Interviewer: What chemical problem does this site on a Pasteurellaceae toxin pose?

Designer: It is a mostly helical surface where nonpolar side chains lie among charged and polar ones, and a binder has to accommodate both. All structures here are computed, and every verdict on binding comes from a prediction, not a measurement.

Interviewer: The target sequence is: MYKLSAQALRDQEKLFRYSISQFGVQQTESYFADLKHILNLLADFPTMGTSAEYIRGGLRMHTHQSHTIYYRIKADHIFIVRILHNQMNHKRYI

The starting minibinder, of 72 residues, is: SRREYERRFFRIAAILATFFVNSGLSSDEVVELVDRALKFMVEEAGIRDPSDLLRRARRFVERRIRRLRAAQ

A model of the two together, with the target as the first chain:
Amino acid sequence: MYKLSAQALRDQEKLFRYSISQFGVQQTESYFADLKHILNLLADFPTMGTSAEYIRGGLRMHTHQSHTIYYRIKADHIFIVRILHNQMNHKRYI
Amino acid sequence: SRREYERRFFRIAAILATFFVNSGLSSDEVVELVDRALKFMVEEAGIRDPSDLLRRARRFVERRIRRLRAAQ
């Protein structure tokens, strides 16, 4: 099980709008279905990501296609902190 | 065709509902968030007379969120 932070939810909203505008409905459906699968996989195997301690203590990350998912491991779920495009300065936005 | 667009539209609505229900938001807040995303989608596609589609999609999302929350 995974849960989105308020900022990760906004990251997803922005990604959705951008993707619809740039790539259209079919590609957006495909990407979001795949992203949902990846988030569920991370929830099932929380240690498959790598350490992002250099940004903040306890932070983990996993890069999928053009985005990096930042998360923390909680007792019964993973907490998704941000979903950021790989070209952004991630330290600046976390 | 319009029919094919509507099928994909509802698939996207289902995907978004699943994403946003996994948050700190209430069911009503999730419905509003999905509704805003779907409104953006019809605007970008230039869909004519979207009000019935959006109304049906909102009801669909409401039912889906109830089922998703009941399963937890």

What happens with F19Y and F40Q together?

Designer: The pair is strongly disfavored by the calculation. In the starting binder, Phe19 on helix 1 lies against the target's Gln12, Phe32, Leu35, Lys36 and Leu39, while Phe40 on helix 2 meets target Arg17 and Ile20. Both mutations add polarity, and no reliable binding mode emerges, but neither can be blamed alone.

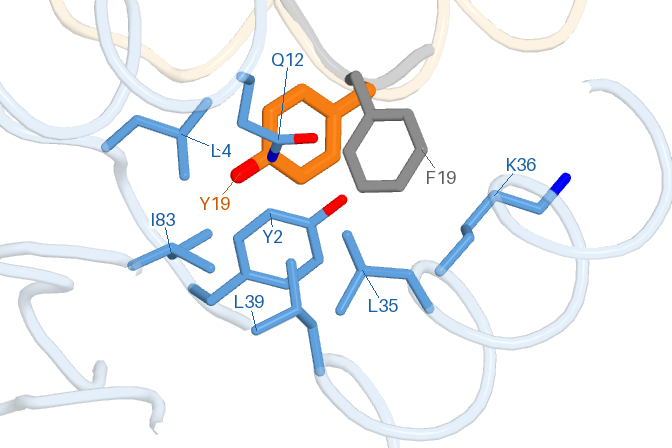
F19Y overlaid on the earlier pose near target Gln12, Leu35, Lys36 and Leu39, with the old side chain gray, the new one orange and target residues blue. These views use one predicted model apiece and draw its polar contacts as dashes; some don't hold up in repeat predictions, and the text doesn't count them.

Interviewer: What about I12K?

Designer: It is predicted to be highly deleterious. The binder's Ile12, on helix 1, touches target Phe16, Val25 and Glu29. Lysine could in principle pair with that glutamate, but the variant cannot be placed with confidence, probably because a charge suits the two nonpolar neighbors poorly.

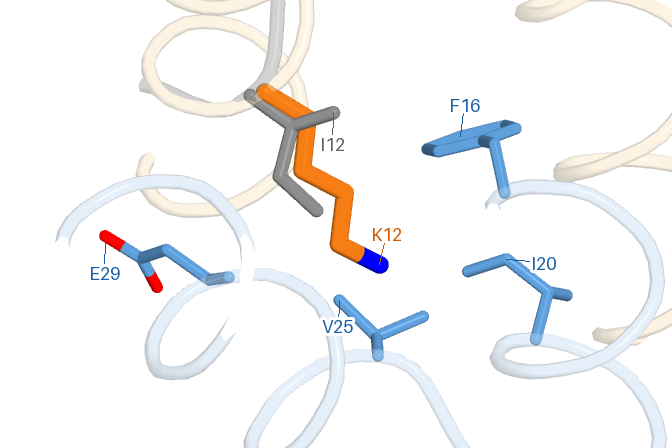
I12K overlaid on the earlier pose, with target Phe16, Ile20, Val25 and Glu29.

Interviewer: How does F19E fare?

Designer: The calculation disfavors it heavily. A carboxylate replaces the ring that rests on target Phe32, Leu35 and Leu39, and the modelled complex becomes uncertain. Removing water from that charge likely costs more than target Lys36 could repay.

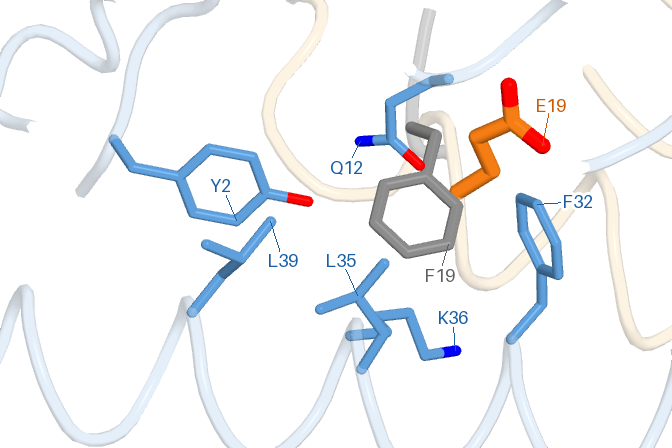
F19E superimposed on the earlier pose beside target Phe32, Leu35, Lys36 and Leu39.

Interviewer: And an acid on helix 2, F40D?

Designer: That is predicted to be severely deleterious. Phenylalanine covers target Arg17 and Ile20, whereas aspartate yields no dependable pose. The nearby arginine may look inviting, but a short, charged side chain is presumably a poor partner for the isoleucine.

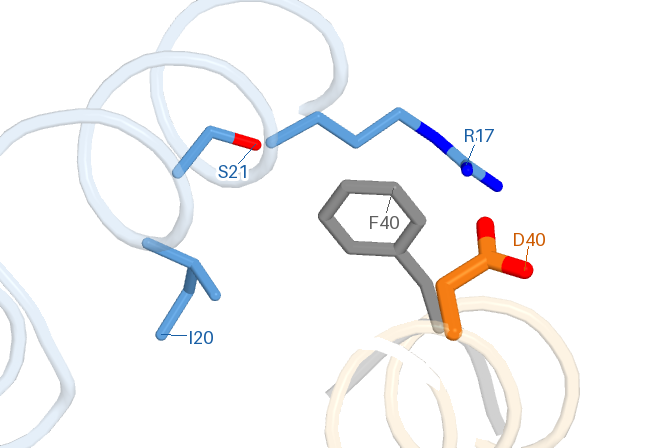
F40D set on the earlier pose near target Arg17, Ile20 and Ser21.

Interviewer: What does F19K do?

Designer: It is strongly disfavored by the calculation, with no credible complex. Since both charges fare badly in place of the binder's Phe19, I infer that the patch around target Phe32 and Leu39 prefers a nonpolar partner.

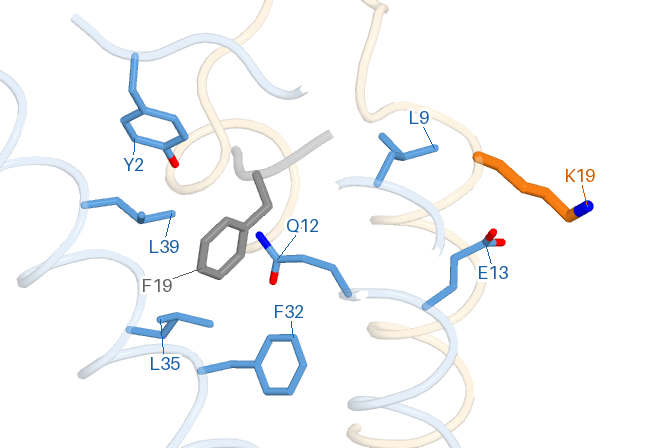
F19K overlaid on the earlier pose, with target Gln12, Phe32, Leu35 and Leu39.

Interviewer: What comes of F40G?

Designer: It is predicted to be deleterious, though less so than aspartate. Glycine loses target Ile20 and only grazes Arg17, and the binder shifts. Its Arg8 loses target Gln26 and a salt bridge to Glu29, while its Arg11 moves from target Glu29 to Val25. Binder Ile12 and Ile15 gain target Ile20 and Phe16, respectively, which may partly offset the missing ring.

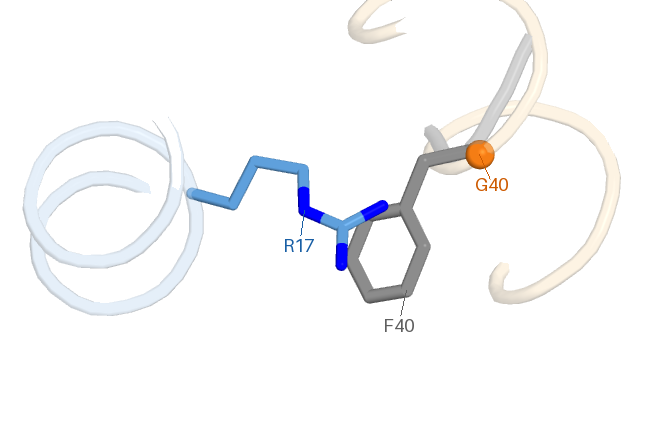
F40G near target Arg17, with the old binder laid onto the new pose.

Interviewer: How about L16A?

Designer: The calculation disfavors it by a wide margin. The binder's Leu16, on helix 1, spans target Phe16 and Phe32. Alanine favors helices but is probably too short to reach those rings, and the binding mode becomes unclear.

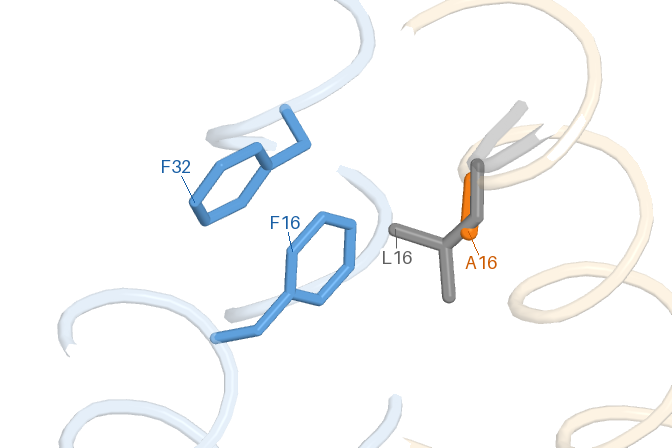
L16A with target Phe16 and Phe32.

Interviewer: The next round combines R36P and M41I. What is the result?

Designer: Together they are predicted to be very deleterious, leaving no trustworthy pose. On binder helix 2, Arg36 forms a salt bridge with target Glu13, and Met41 contacts target Ile20 and Val25. Proline removes the charge and may distort the helix, while isoleucine is shorter and stiffer than methionine. Their effects cannot be separated.

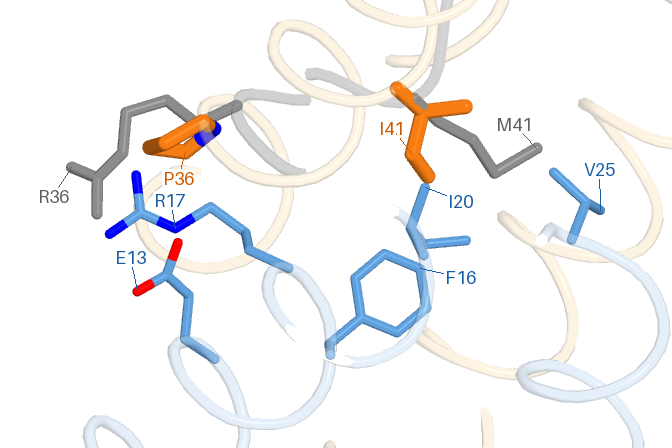
R36P and M41I with target Glu13, Phe16, Ile20 and Val25.

Interviewer: And F19S?

Designer: It is sharply disfavored by the calculation. Serine is small and polar, and the variant has no convincing placement. So position 19 can suffer even without a charge, plausibly through losing nonpolar bulk beside target Phe32 and Lys36.

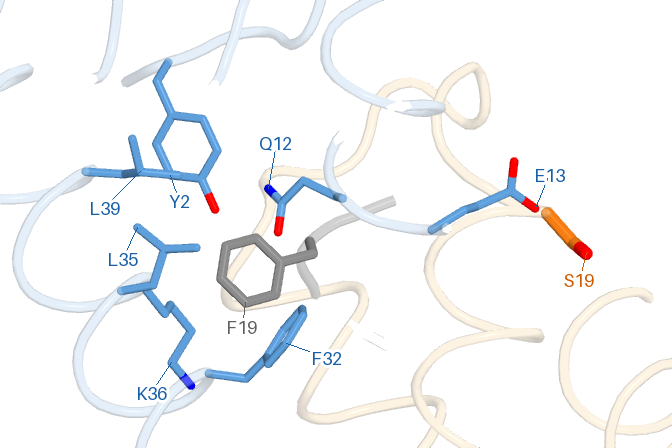
F19S superimposed on the earlier pose near target Phe32, Leu35, Lys36 and Leu39.

Interviewer: Where does I12G rank?

Designer: It is predicted to be strongly deleterious, so the starting design remains the current lead. Glycine removes the side chain that meets target Phe16, Val25 and Glu29, and may also loosen helix 1. Either could explain why no clear pose results.

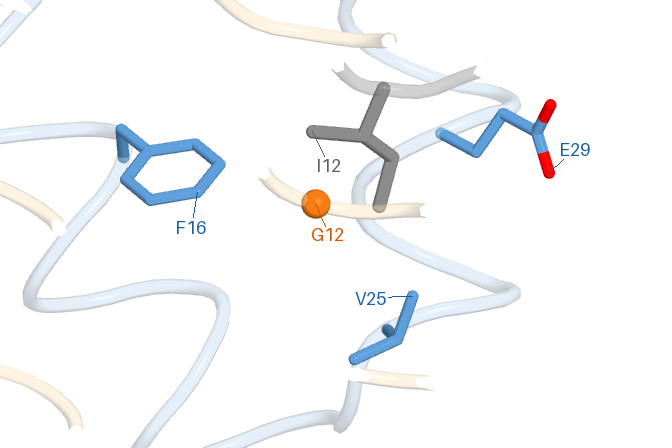
I12G with target Phe16, Val25 and Glu29.

Interviewer: What about Y5F?

Designer: It is strongly favored by the calculation and becomes the current lead. Both rings, early in binder helix 1, rest on target Val25; elsewhere, binder Leu33 loses contact with target Glu13. Dropping the hydroxyl may suit the nonpolar valine, but the contacts do not explain so large a gain.

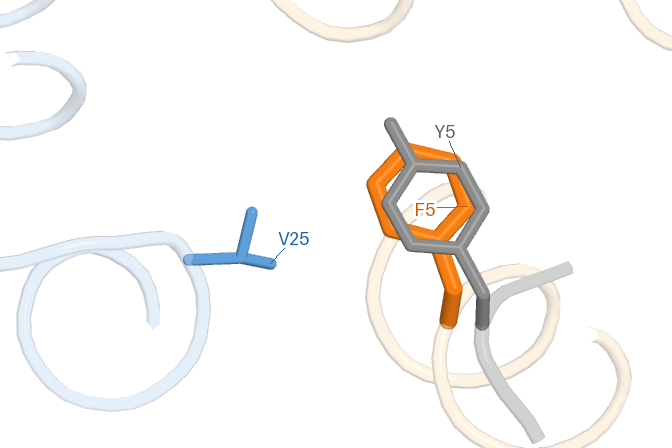
Y5F beside target Val25.

Interviewer: On that background, how do I12V and T18S fare?

Designer: The pair is predicted to be deleterious and is not kept. On helix 1, residue 12 still touches target Phe16 and Glu29, and residue 18 still touches target Lys36. Binder Ile15 gains target Glu29, and binder Phe19 gains target Leu4 and a backbone hydrogen bond to Tyr2. However, binder Phe5 leaves target Val25, and binder Asn22 loses its hydrogen bond to Tyr2. Trimming these side chains may loosen the fit, though neither mutation is isolated.

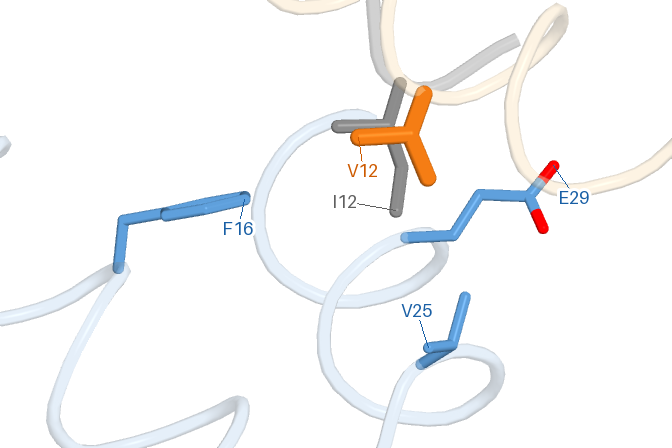
I12V with target Phe16, Val25 and Glu29.

Interviewer: What happens with R8V and F19I?

Designer: This combination is predicted to be beneficial, and both join Y5F in the current lead. On helix 1, Val8 keeps contact with target Val25 and Glu29 but gives up Gln26 and the salt bridge. Of the former ring's target partners, Ile19 retains only Lys36. Meanwhile binder Phe20 gains target Gln12, and binder Arg64 no longer sits near the like charge of Lys36. Those changes may help, although that repulsion also disappears in the previous round. Neither mutation earns the credit alone.

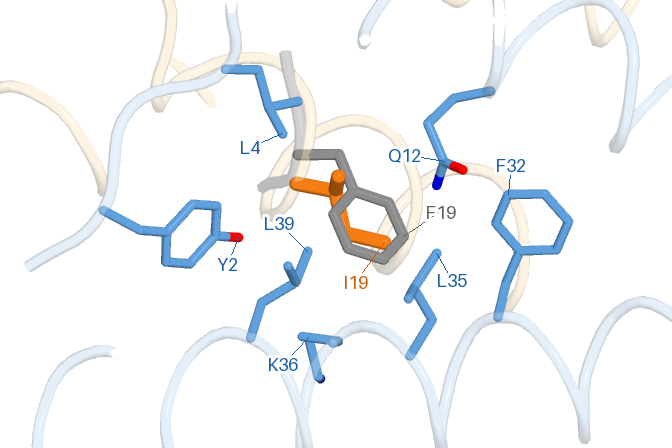
F19I with target Gln12, Phe32, Leu35, Lys36 and Leu39.

Interviewer: And I19F together with F40K?

Designer: The calculation strongly disfavors them, giving no reliable complex. Binder Ile19, which touches target Lys36, reverts to a ring that earlier leads accommodate. I therefore suspect the lysine, which brings a positive charge toward target Arg17 and Ile20, but this round does not isolate it.

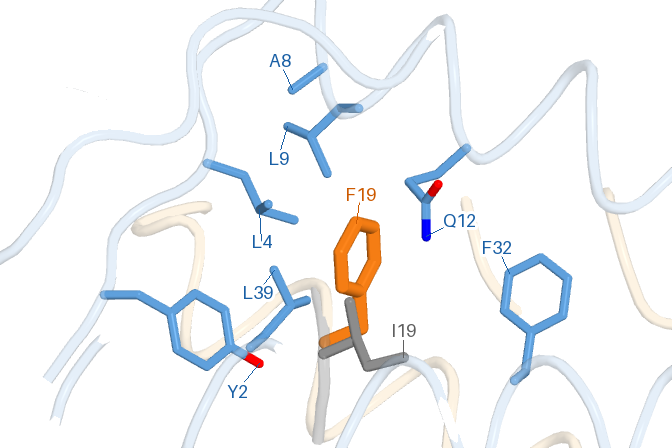
I19F overlaid on the earlier pose near target Tyr2, Gln12, Phe32 and Leu39.

Interviewer: What does S23Y do?

Designer: It is predicted to be highly deleterious. In the binder's loop, Ser23 touches target Leu9. Tyrosine keeps that contact and also reaches target Leu4, Ser5 and Ala6, while binder Phe20 loses target Gln12. The bulky ring may disturb neighboring packing, so touching more of the target need not improve a design.

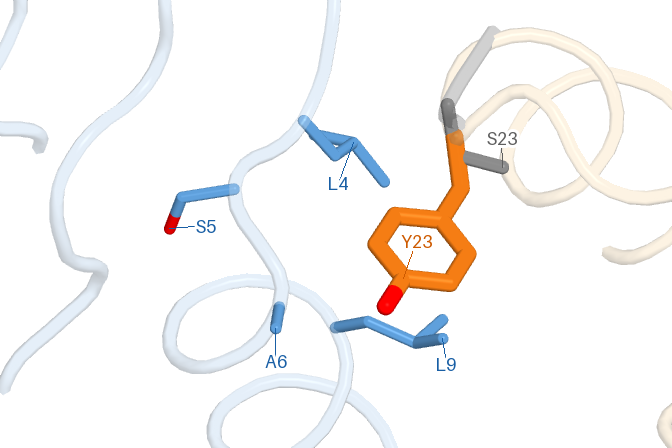
S23Y with target Leu4, Ser5, Ala6 and Leu9.

Interviewer: How about F40L with M41R?

Designer: They are heavily disfavored by the calculation, and the pose is unresolved. Binder Phe40 covers target Arg17 and Ile20, and binder Met41 lies against target Phe16, Ile20 and Val25. Arginine would put a charge into that nonpolar cluster, though the smaller leucine may also contribute.

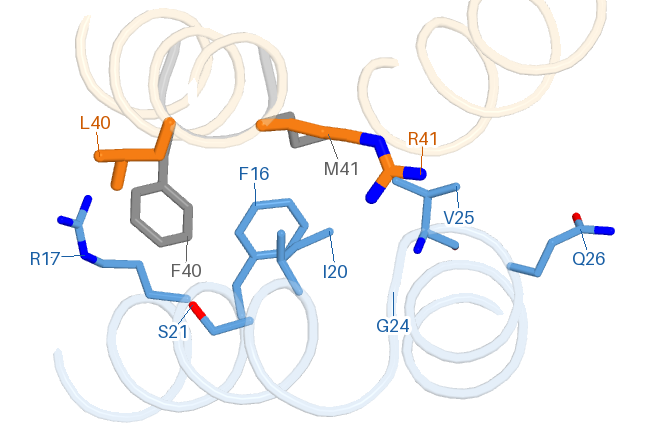
F40L and M41R set on the earlier pose, with target Phe16, Arg17, Ile20 and Val25.

Interviewer: What about I12K with E44S?

Designer: The pair is predicted to be severely deleterious, without a dependable binding mode. Binder Ile12 meets target Phe16, Val25 and Glu29, while Glu44 on helix 2 touches target Ile20 and hydrogen-bonds to Ser21. I12K alone is strongly disfavored in the starting design, so it may be enough here; the effect of E44S is unknown.

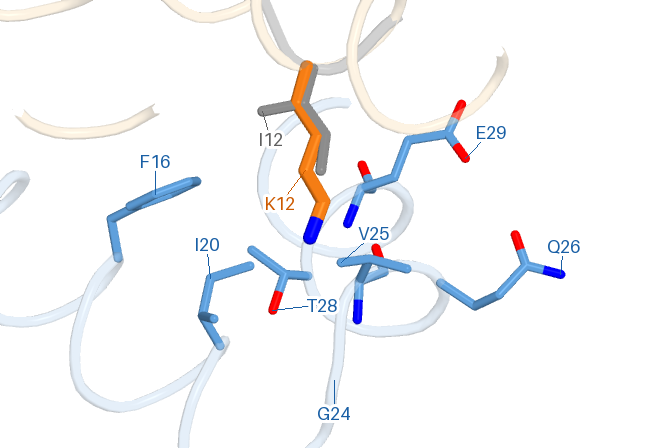
I12K superimposed on the earlier pose near target Phe16, Ile20, Val25 and Glu29.

Interviewer: Which design ranks highest overall?

Designer: The one carrying Y5F, R8V and F19I, which the calculation favors far above the start and models with a confident interface. Its sequence is: SRREFERVFFRIAAILATIFVNSGLSSDEVVELVDRALKFMVEEAGIRDPSDLLRRARRFVERRIRRLRAAQ

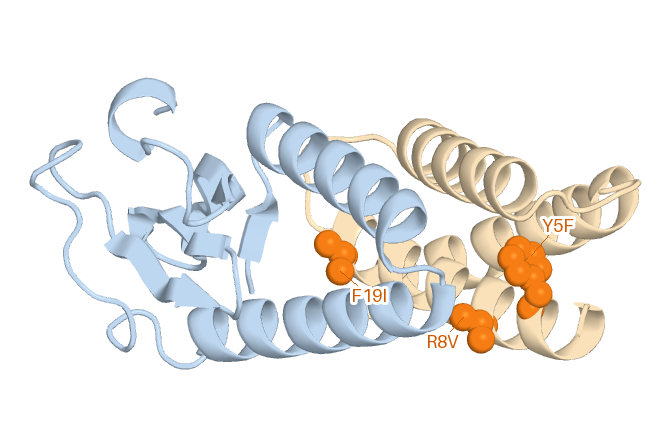
The final complex, with the target pale blue, the binder pale orange and the side chains changed by Y5F, R8V and F19I as orange spheres.

Interviewer: What does this target want from a binder?

Designer: The predictions favor a nonpolar face built from two helices. On helix 1, Phe5, Val8 and Ile12 gather around target Val25, and Ile12, Ile15 and Leu16 cover the region of target Phe16 and Phe32. Phenylalanine is preferred to tyrosine at position 5, and positions 12 and 16 appear to need substantial hydrophobic side chains. Position 19 accommodates phenylalanine or, at least alongside Val8, isoleucine. On helix 2, the favored design keeps aromatic Phe40 and flexible Met41 over target Ile20.

Polar contacts surround that face, though their individual worth is untested. Binder Arg11 and Arg36 pair with target Glu29 and Glu13, binder Glu44 hydrogen-bonds to target Ser21, and binder Asn22 to target Tyr2 and Leu4. The predictions argue against charges at binder positions 12, 19 and 40, even with an opposite charge nearby, against very small residues there or at 16, and against a bulky ring at loop position 23.